The starting design was a 64-residue minibinder that laid the face of a β-sheet against a helix of its target, precorrin-2 dehydrogenase from Anaeromicrobium, and ran a long loop across the neighbouring surface. All structures and binding outcomes described here were predicted computationally, not measured.

Target sequence: MDKYYPIMVNIQNKRCIVIGGGKVALRKTKTLLKYGAKVTLVSPEIDEEIKKLFHKNKIEIIKRNYEYGDLEGATLAYIATDNEQVNELVLKESNSKNILVNCAKNPEDSDFIIPSSIKKGPLSISISTEGKSPMLAKKIKEDLELIFKDEYETFIEELGKIRKMAIDNIDDIKVRRELFKELVYGSLLDDFMDNDIDDLEDEMRRIYMKYKMGSNTKTHRKR

Starting binder sequence: GEVELLEILDTNKITNSNVVLVEYKGKEYEVAYELDDDGDPELIDNPYLEAVLDEIVEKTREAQ

In silico complex, binder last:
């Protein structure tokens, strides 16, 4: 029975709580900030790098031990301390308030895990063998990184722009379908990956105009 | 330390990643991780050892 349901969680401007003040807490805090979360960190002892984030107004800090109630309003919580009494109390509050929690020390207590991922702009590929073979997971990630290089970010962003323009300006669904097929299944992506395209935006626009002009011709003939 | 490094199973210097065998709390774990551009480690496919990942990385560096 599969335990983990794959989701992508929007945490932008959401309250996320990190319990702990060491290196694990720092890494979790950095990741949460990368995705735009409003981070509050709770710990009696605070790593110097975490203090730097506070002084840059990147996070809030509550410098004391965790107390029941500290999770109020949180979307996600990270238990990033090895203090088992704190872990148990945080889990009690999270269960009571239906707040999703990740526990770094005891993954069996976690409501969610963070898979290893490849991220190329809006393209996201998450890799997990559920711990069955970290070596195989590493190999698969490496193989996928050779296929899905940084150029994919640019290609997908430009494809999105052309797709929006086609939906706005080409009424014939069959014409839009053929345009999208050429953009995705034609040679354009391979040519771009091989550095054979000087200006991707211009080349995509050229292809778009071929279908836009053909649509006008067909529309006038077949009215 | 809570972690004993038993063996380095695989290293990829291009991706700055390792697969290691460790002992933690009386059990053996295969752990894959990579280091980002800041030198911060990220686990590949093993959620159980996040809490001791920094120790794993340090002991792996010492063995290399």
């Amino acid at each position: 029975m599969d335990k983990y349901y794959p989701i992508m969680v929007n945490i932008q401007n959401k309250r996320c709580i990190v319990i702990g003040g060491g290196k694990v807490a720092l890494r979790k805090t950095k990741t949460l900030l990368k995705y735009g979360a409003k981070v509050t960190l709770v710990s009696p002892e605070i790593d110097e790098e975490i203090k730097k984030l506070f002084h840059k107004n990147k996070i809030e800090i509550i410098k004391r031990n965790y107390e029941y109630g500290d999770l109020e309003g949180a979307t996600l919580a990270y238990i990033a301390t090895d203090n088992e009494q704190v872990n148990e109390l945080v889990l009690k509050e999270s269960n009571s308030k239906n707040i999703l929690v990740n526990c770094a020390k005891n993954p069996e207590d976690s409501d969610f895990i963070i898979p290893s991922s490849i991220k190329k702009g809006p393209l996201s590929i998450s890799i997990s063998t559920e711990g069955k073979s970290p070596m195989l997971a590493k190999k698969i990630k490496e193989d996928l990184e050779l296929i899905f290089k940084d150029e994919y970010e640019t290609f997908i962003e430009e494809l999105g722009k052309i797709r929006k323009m086609a939906i706005d300006n080409i009424d014939d669904i069959k014409v839009r379908r053929e345009l999208f097929k050429e953009l995705v299944y034609g040679s354009l992506l391979d040519d771009f990956m091989d550095n054979d395209i000087d200006d991707l935006e211009d080349e995509m626009r050229r292809i778009y105009m071929k279908y836009k002009m053909g649509s006008n011709t067909k529309t006038h003939r077949k009215r | 330390g809570e972690v004993e490094l038993l063996e380095i199973l695989d290293t990829n210097k291009i991706t700055n990643s390792n697969v290691v065998l460790v002992e933690y709390k009386g059990k053996e774990y295969e752990v894959a991780y990579e280091l980002d551009d800041d030198g911060d480690p990220e686990l590949i496919d093993n959620p159980y050892l996040e809490a001791v990942l920094d120790e794993i990385v340090e002991k792996t560096r010492e063995a290399q």

The binder's first three strands covered the target helix that carries P134, M135, K138, K141 and E142. The binder loop from I44 to A51 crossed the target's S128–G131 loop and continued past P107 to A104 and K105. Nearby, the binder's acidic D40, E50 and D54 faced a basic target helix bearing K23, R27, K28 and K30. Each step was made on the best design so far, the incumbent, and judged against it.

The first step, D54E in the binder's helix, was predicted to be harmless but no help. Aspartate had rested against target K23 and formed a salt bridge with R27, and glutamate did the same. These flexible basic side chains could apparently meet the carboxylate at either length. The starting design remained the incumbent.

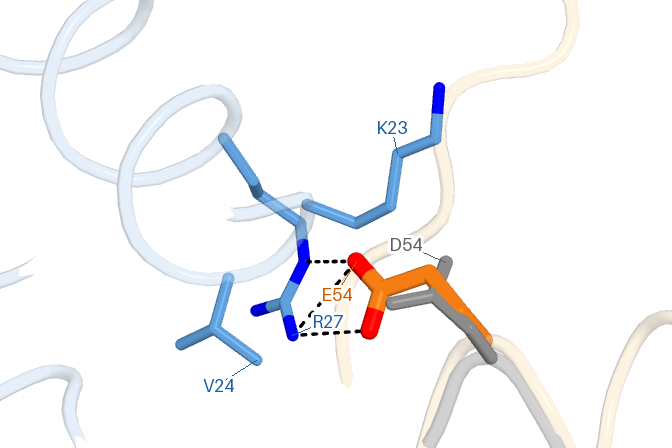
Binder change D54E beside target K23, V24 and R27, with the old side chain in gray, the new one in orange and the target's residues in blue. Here and below, any dashes link polar atoms that lie close in one sampled model; only those that persist from model to model count as bonds in the text.

The second step combined I44L and A51M in the long loop, and the pair was expected to help. Binder A51 had reached only target K105, whereas methionine extended among V24, A80, T81, D82, A104 and K105. At binder position 44, leucine kept the contact with target K138, gave up A137 and gained a backbone hydrogen bond to S116. Elsewhere, binder D45 let go of target S128, and binder E50 lost its salt bridge to R27. Filling a pocket with a flexible nonpolar side chain was an appealing explanation for the gain, but neither change was tested alone. Both were carried forward.

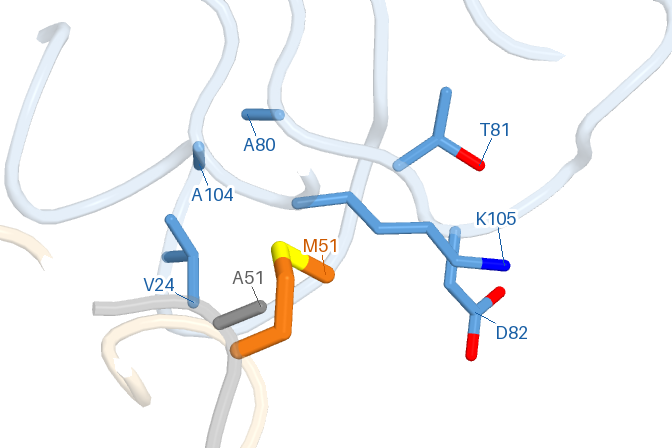
Binder change A51M among target V24, A80, T81, D82, A104 and K105.

D54E came up again on this new incumbent and was expected to make no real difference. Either acid touched target K23 and paired with R27, and the small contact shifts along the binder's loop brought no net advantage. Aspartate stayed.

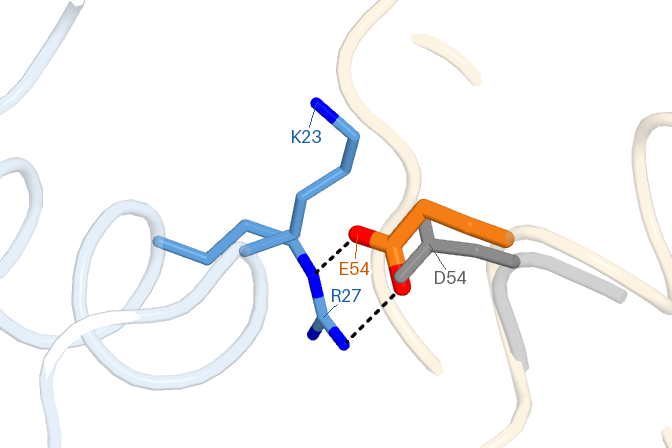
Binder change D54E with target K23 and R27.

Next came L44D, which was predicted to be very harmful. The leucine had lain against target K138 while hydrogen-bonding through the backbone to S116. With aspartate, the binder could not be placed reliably on the target, so there were no new contacts to read. Plausibly a short, charged group was a poor substitute for hydrocarbon packed along the lysine, particularly beside the binder's already acidic D45. Leucine was retained.

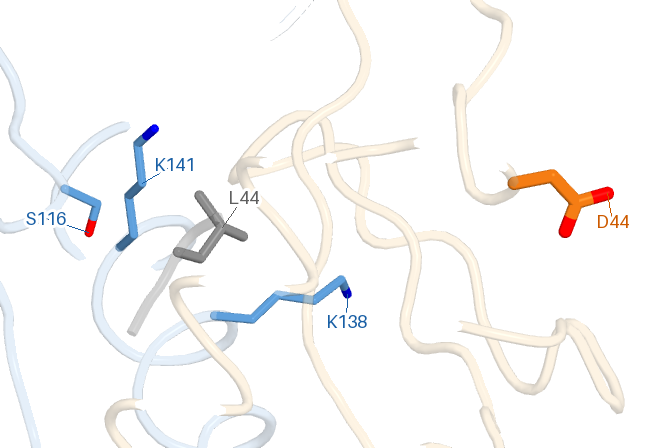
Binder change L44D, laid onto the earlier design's pose, with target S116, K138 and K141.

The fifth step made N12K in the first strand and N46A in the long loop, which together were expected to hurt. Binder N12 had hydrogen-bonded to target E142. Lysine still touched that glutamate but formed neither a hydrogen bond nor the salt bridge its charge might suggest, and binder T15 lost its own bond to E142. Meanwhile, alanine at position 46 only grazed target G131, where asparagine had sat snugly. Either loss could have mattered, and both changes were dropped.

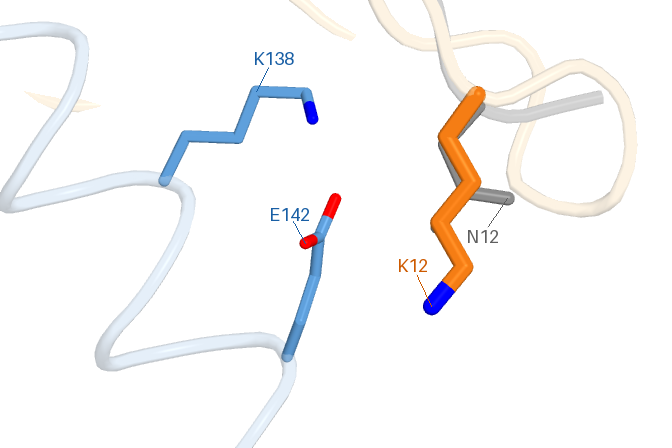
Binder change N12K near target K138 and E142.

D45F, in the long loop, was expected to hurt badly. The aspartate had hydrogen-bonded to target T129 and to the backbone of T129 and G131, the sort of site where a compact carboxylate can accept several bonds at once. Phenylalanine lay instead against target S116, I127 and A137, with a backbone hydrogen bond to S116. Its binder neighbours suffered too, L44 losing its bond to S116 and N46 its contact with G131. The new packing apparently could not replace the polar anchor, and the incumbent stood.

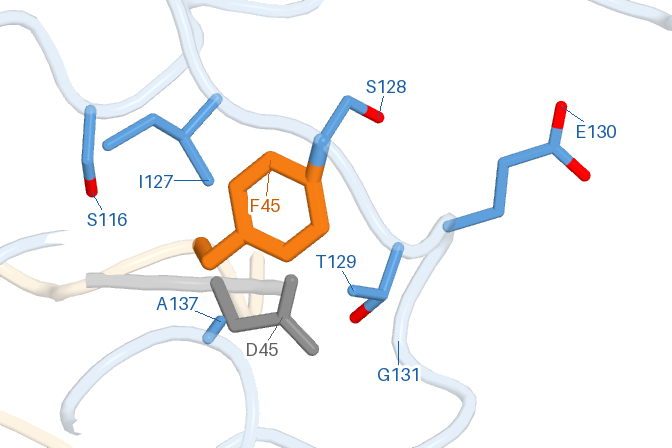
Binder change D45F with target S116, I127, the S128–G131 loop and A137.

The seventh step paired L44Y with M51E and was predicted to be harmful. Tyrosine preserved leucine's interactions with target S116 and K138 and added contact with K141. Glutamate, however, only skimmed target V24, D82, A104 and K105, in the pocket that methionine had occupied. A carboxylate is costly to bury, especially near another acid such as D82, which made M51E the likelier culprit, though the two effects were not separated. Neither change was kept.

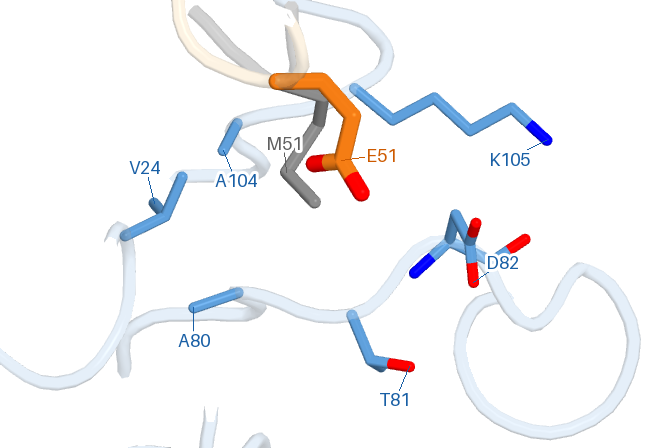
Binder change M51E among target V24, A80, T81, D82, A104 and K105.

The eighth step was D45Y, and it was predicted to do severe harm. The aspartate's hydrogen bonds to target T129 and G131 gave way to a complex with no dependable arrangement. Taken with phenylalanine, this suggested that the site needed a small acceptor, and that a hydroxyl on the end of a bulky ring could not stand in for one. Binder D45 remained.

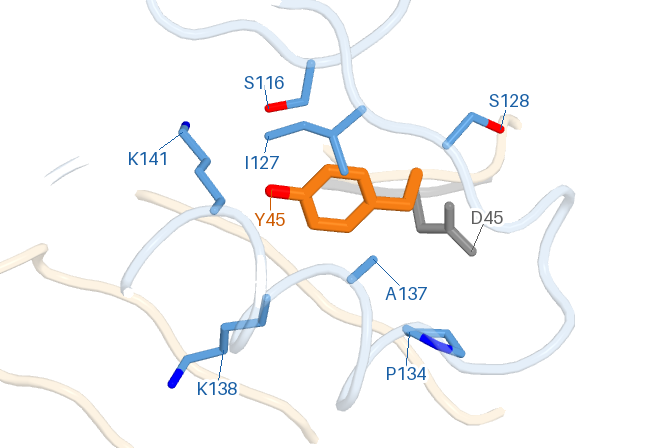
Binder change D45Y with target S116, I127, S128, P134, A137, K138 and K141.

S17T in the second strand and M51Y in the loop came together, and the combination was expected to hurt. Threonine kept serine's contact with target K138 and added a hydrogen bond to E142. Tyrosine touched most of methionine's partners but missed target A80, while binder E50 moved from V24 toward R27. A rigid ring may have fitted the pocket less well than a flexible chain, but the contacts did not clearly explain the decline. The pair was discarded.

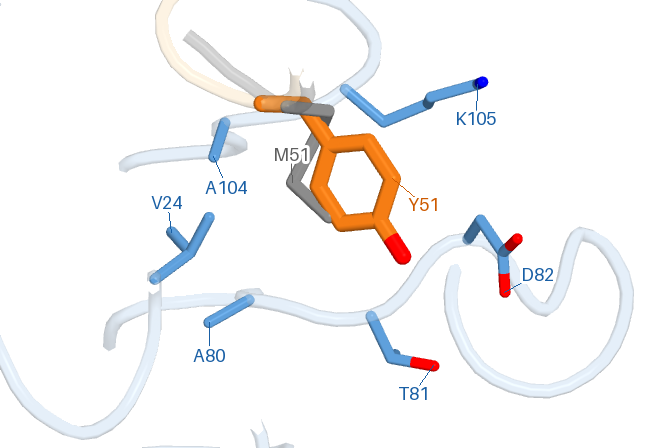
Binder change M51Y among target V24, A80, T81, D82, A104 and K105.

The tenth step, S17R alone, was predicted to be helpful. In the incumbent, serine had touched only target K138. Arginine stretched along K138, K141 and E142 and formed salt bridges with both E142 and E145. That brought its charge close to target K141, but pairing with the glutamates on successive helical turns presumably outweighed the repulsion. In addition, binder E34 no longer sat near the like-charged target E145, and binder D45 recovered its hydrogen bond to S128. This design became the incumbent.

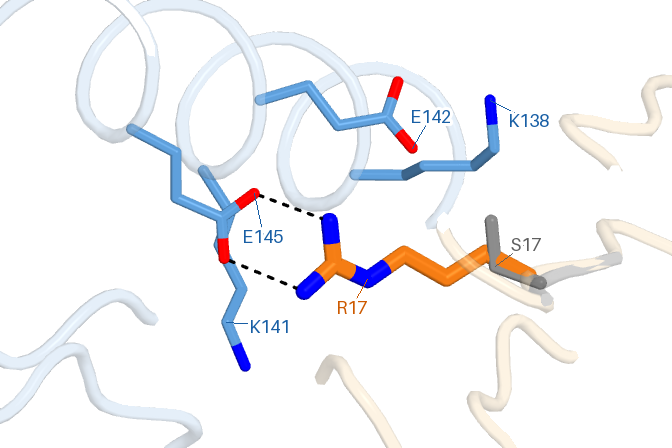
Binder change S17R beside target K138, K141, E142 and E145.

R17Y and V19E, both in the second strand, followed and were expected to hurt greatly. No trustworthy placement of the binder emerged, so any explanation rested on the old contacts. Tyrosine could not reproduce arginine's salt bridges to target E142 and E145, and glutamate put a charge where valine had made nonpolar contact with target M135 and K138. Either might have been enough to unsettle the sheet's fit, and neither was adopted.

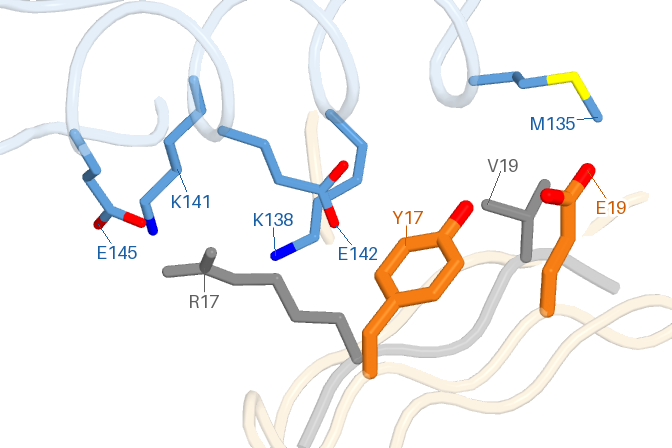
Binder changes R17Y and V19E with target M135, K138, K141, E142 and E145.

In the twelfth step, the loop change N46Y was expected to help. Asparagine had rested against target E130 and G131. Tyrosine kept E130, reached across to Y4, P107 and I113, and hydrogen-bonded to Y4. That largely nonpolar patch, with a hydroxyl available for pairing, seemed well suited to an aromatic ring with a polar tip. The gain came even though binder Y48 lost its contact with target P107 and its hydrogen bond to E108. Y46 was carried forward in the new incumbent.

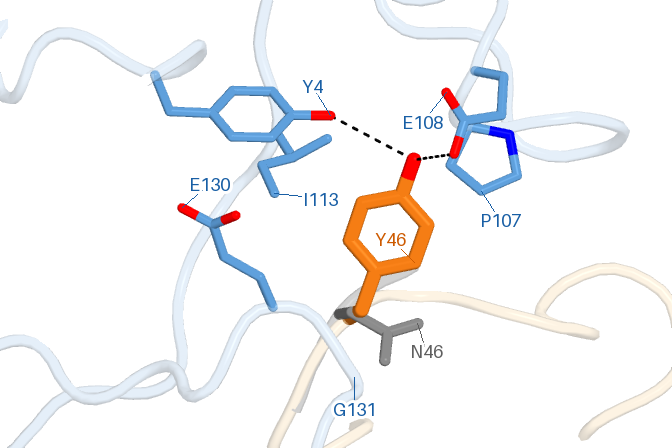
Binder change N46Y with target Y4, P107, E108, I113, E130 and G131.

D40N, in the fourth strand, was predicted to be harmless. Aspartate had touched target R27 and formed a salt bridge with K30, whereas asparagine made no lasting contact. That bridge evidently contributed little, as is common for ion pairs that compete with water. With nothing gained, the incumbent kept D40.

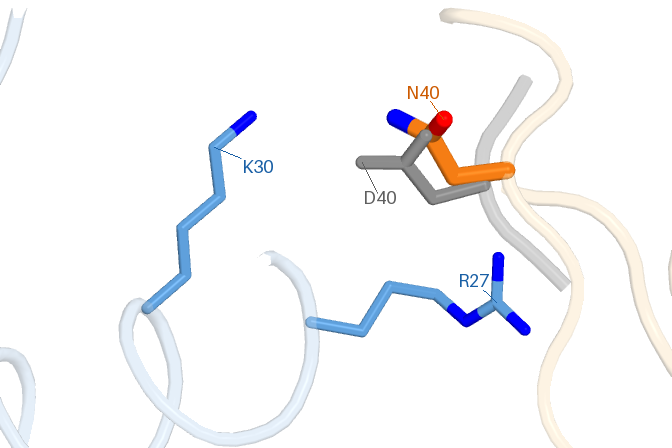
Binder change D40N near target R27 and K30.

The fourteenth step introduced E50F in the long loop and was predicted to be harmful. Glutamate had lain against target V24 and A104 while pairing with K28. Phenylalanine touched V24 and K28 but lost both A104 and the salt bridge. The basic target helix probably favored a side chain that offered charge as well as packing here, and glutamate was retained.

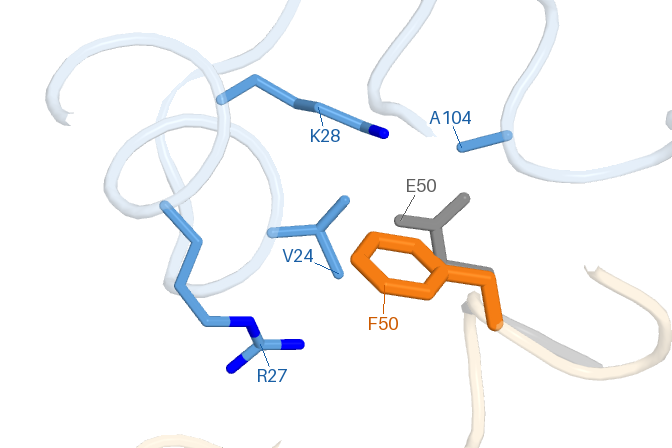
Binder change E50F with target V24, R27, K28 and A104.

Shortening an acid in the third strand, E30D, was expected neither to help nor to hurt. Glutamate had contacted target P134 and hydrogen-bonded to the backbone of M135 at the start of the helix. Aspartate kept only the P134 contact, and binder L9 also drew away from M135. Those lost interactions appeared dispensable, but the change offered no advantage and was not taken up.

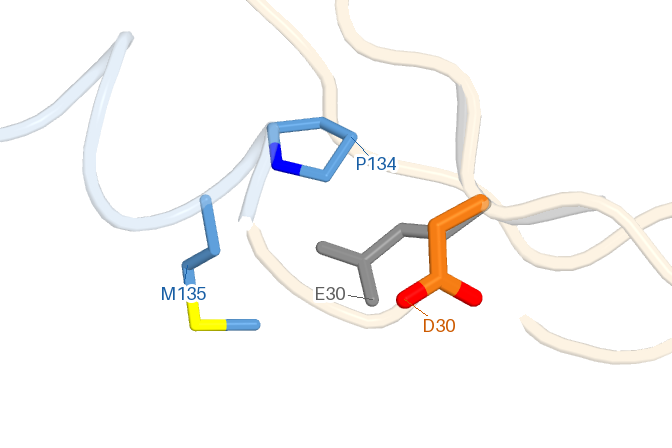
Binder change E30D beside target P134 and M135.

E34L, further along the same strand, was expected to hurt. Glutamate had formed a salt bridge with target K141, which leucine hardly reached. Binder R17 also lost its salt bridge to target E142, and binder T15 no longer lay against that residue. One reading was that E34 offset the charge of K141 and so helped the arginine settle alongside it. The incumbent was unchanged.

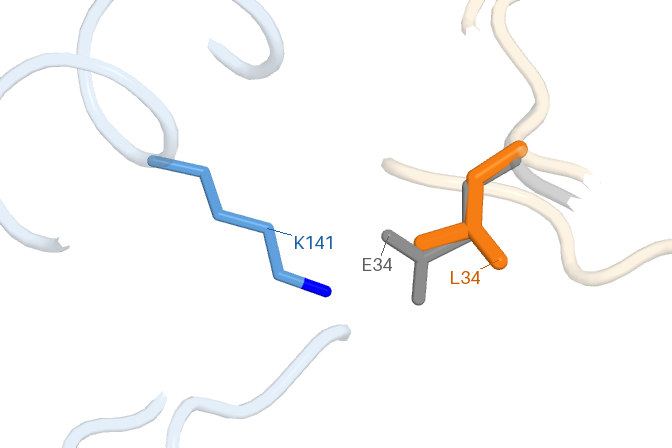
Binder change E34L beside target K141.

The best design overall was the one from the twelfth step, carrying S17R, I44L, N46Y and A51M. It was predicted to bind far better than the starting design, and its interface was modelled with confidence.

Final binder sequence: GEVELLEILDTNKITNRNVVLVEYKGKEYEVAYELDDDGDPELLDYPYLEMVLDEIVEKTREAQ

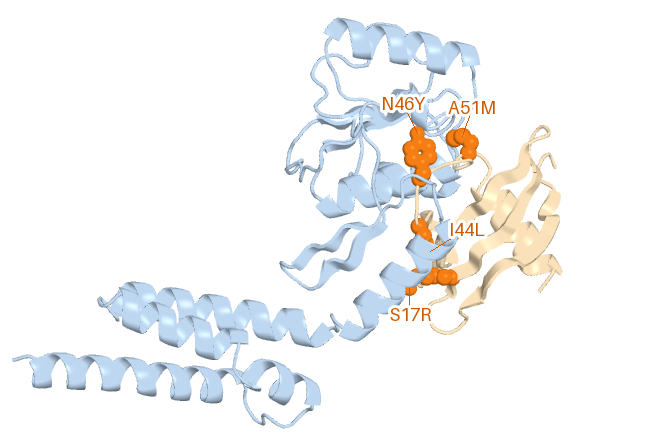
The whole final complex, with the target in pale blue, the binder in pale orange and the side chains that differ from the start as orange spheres.

Against this target, the predictions favored a loop with a small polar anchor surrounded by well-fitted packing. The anchor was binder D45, hydrogen-bonded into the target's S128–G131 loop. Beside it, tyrosine at binder position 46 covered target Y4, P107 and I113. Leucine at 44, against target K138, and methionine at 51, in the pocket between target V24, A80 and A104, were favored as a pair. On the sheet, the predictions favored complementary charges, with arginine at binder position 17 for target E142 and E145 and glutamate at 34 for K141. Glutamate at binder position 50 served target K28 in the same way.

The clearest things to avoid were aromatic rings at binder position 45 and aspartate at 44, followed by nonpolar replacements for the acids at 34 and 50. Glutamate or tyrosine at 51, tyrosine at 17, glutamate at 19 and lysine at 12 were suspect too, although each appeared only alongside another change. The predictions were more forgiving at binder positions 30 and 54, where either acid served, and at 40, where the charge could be given up.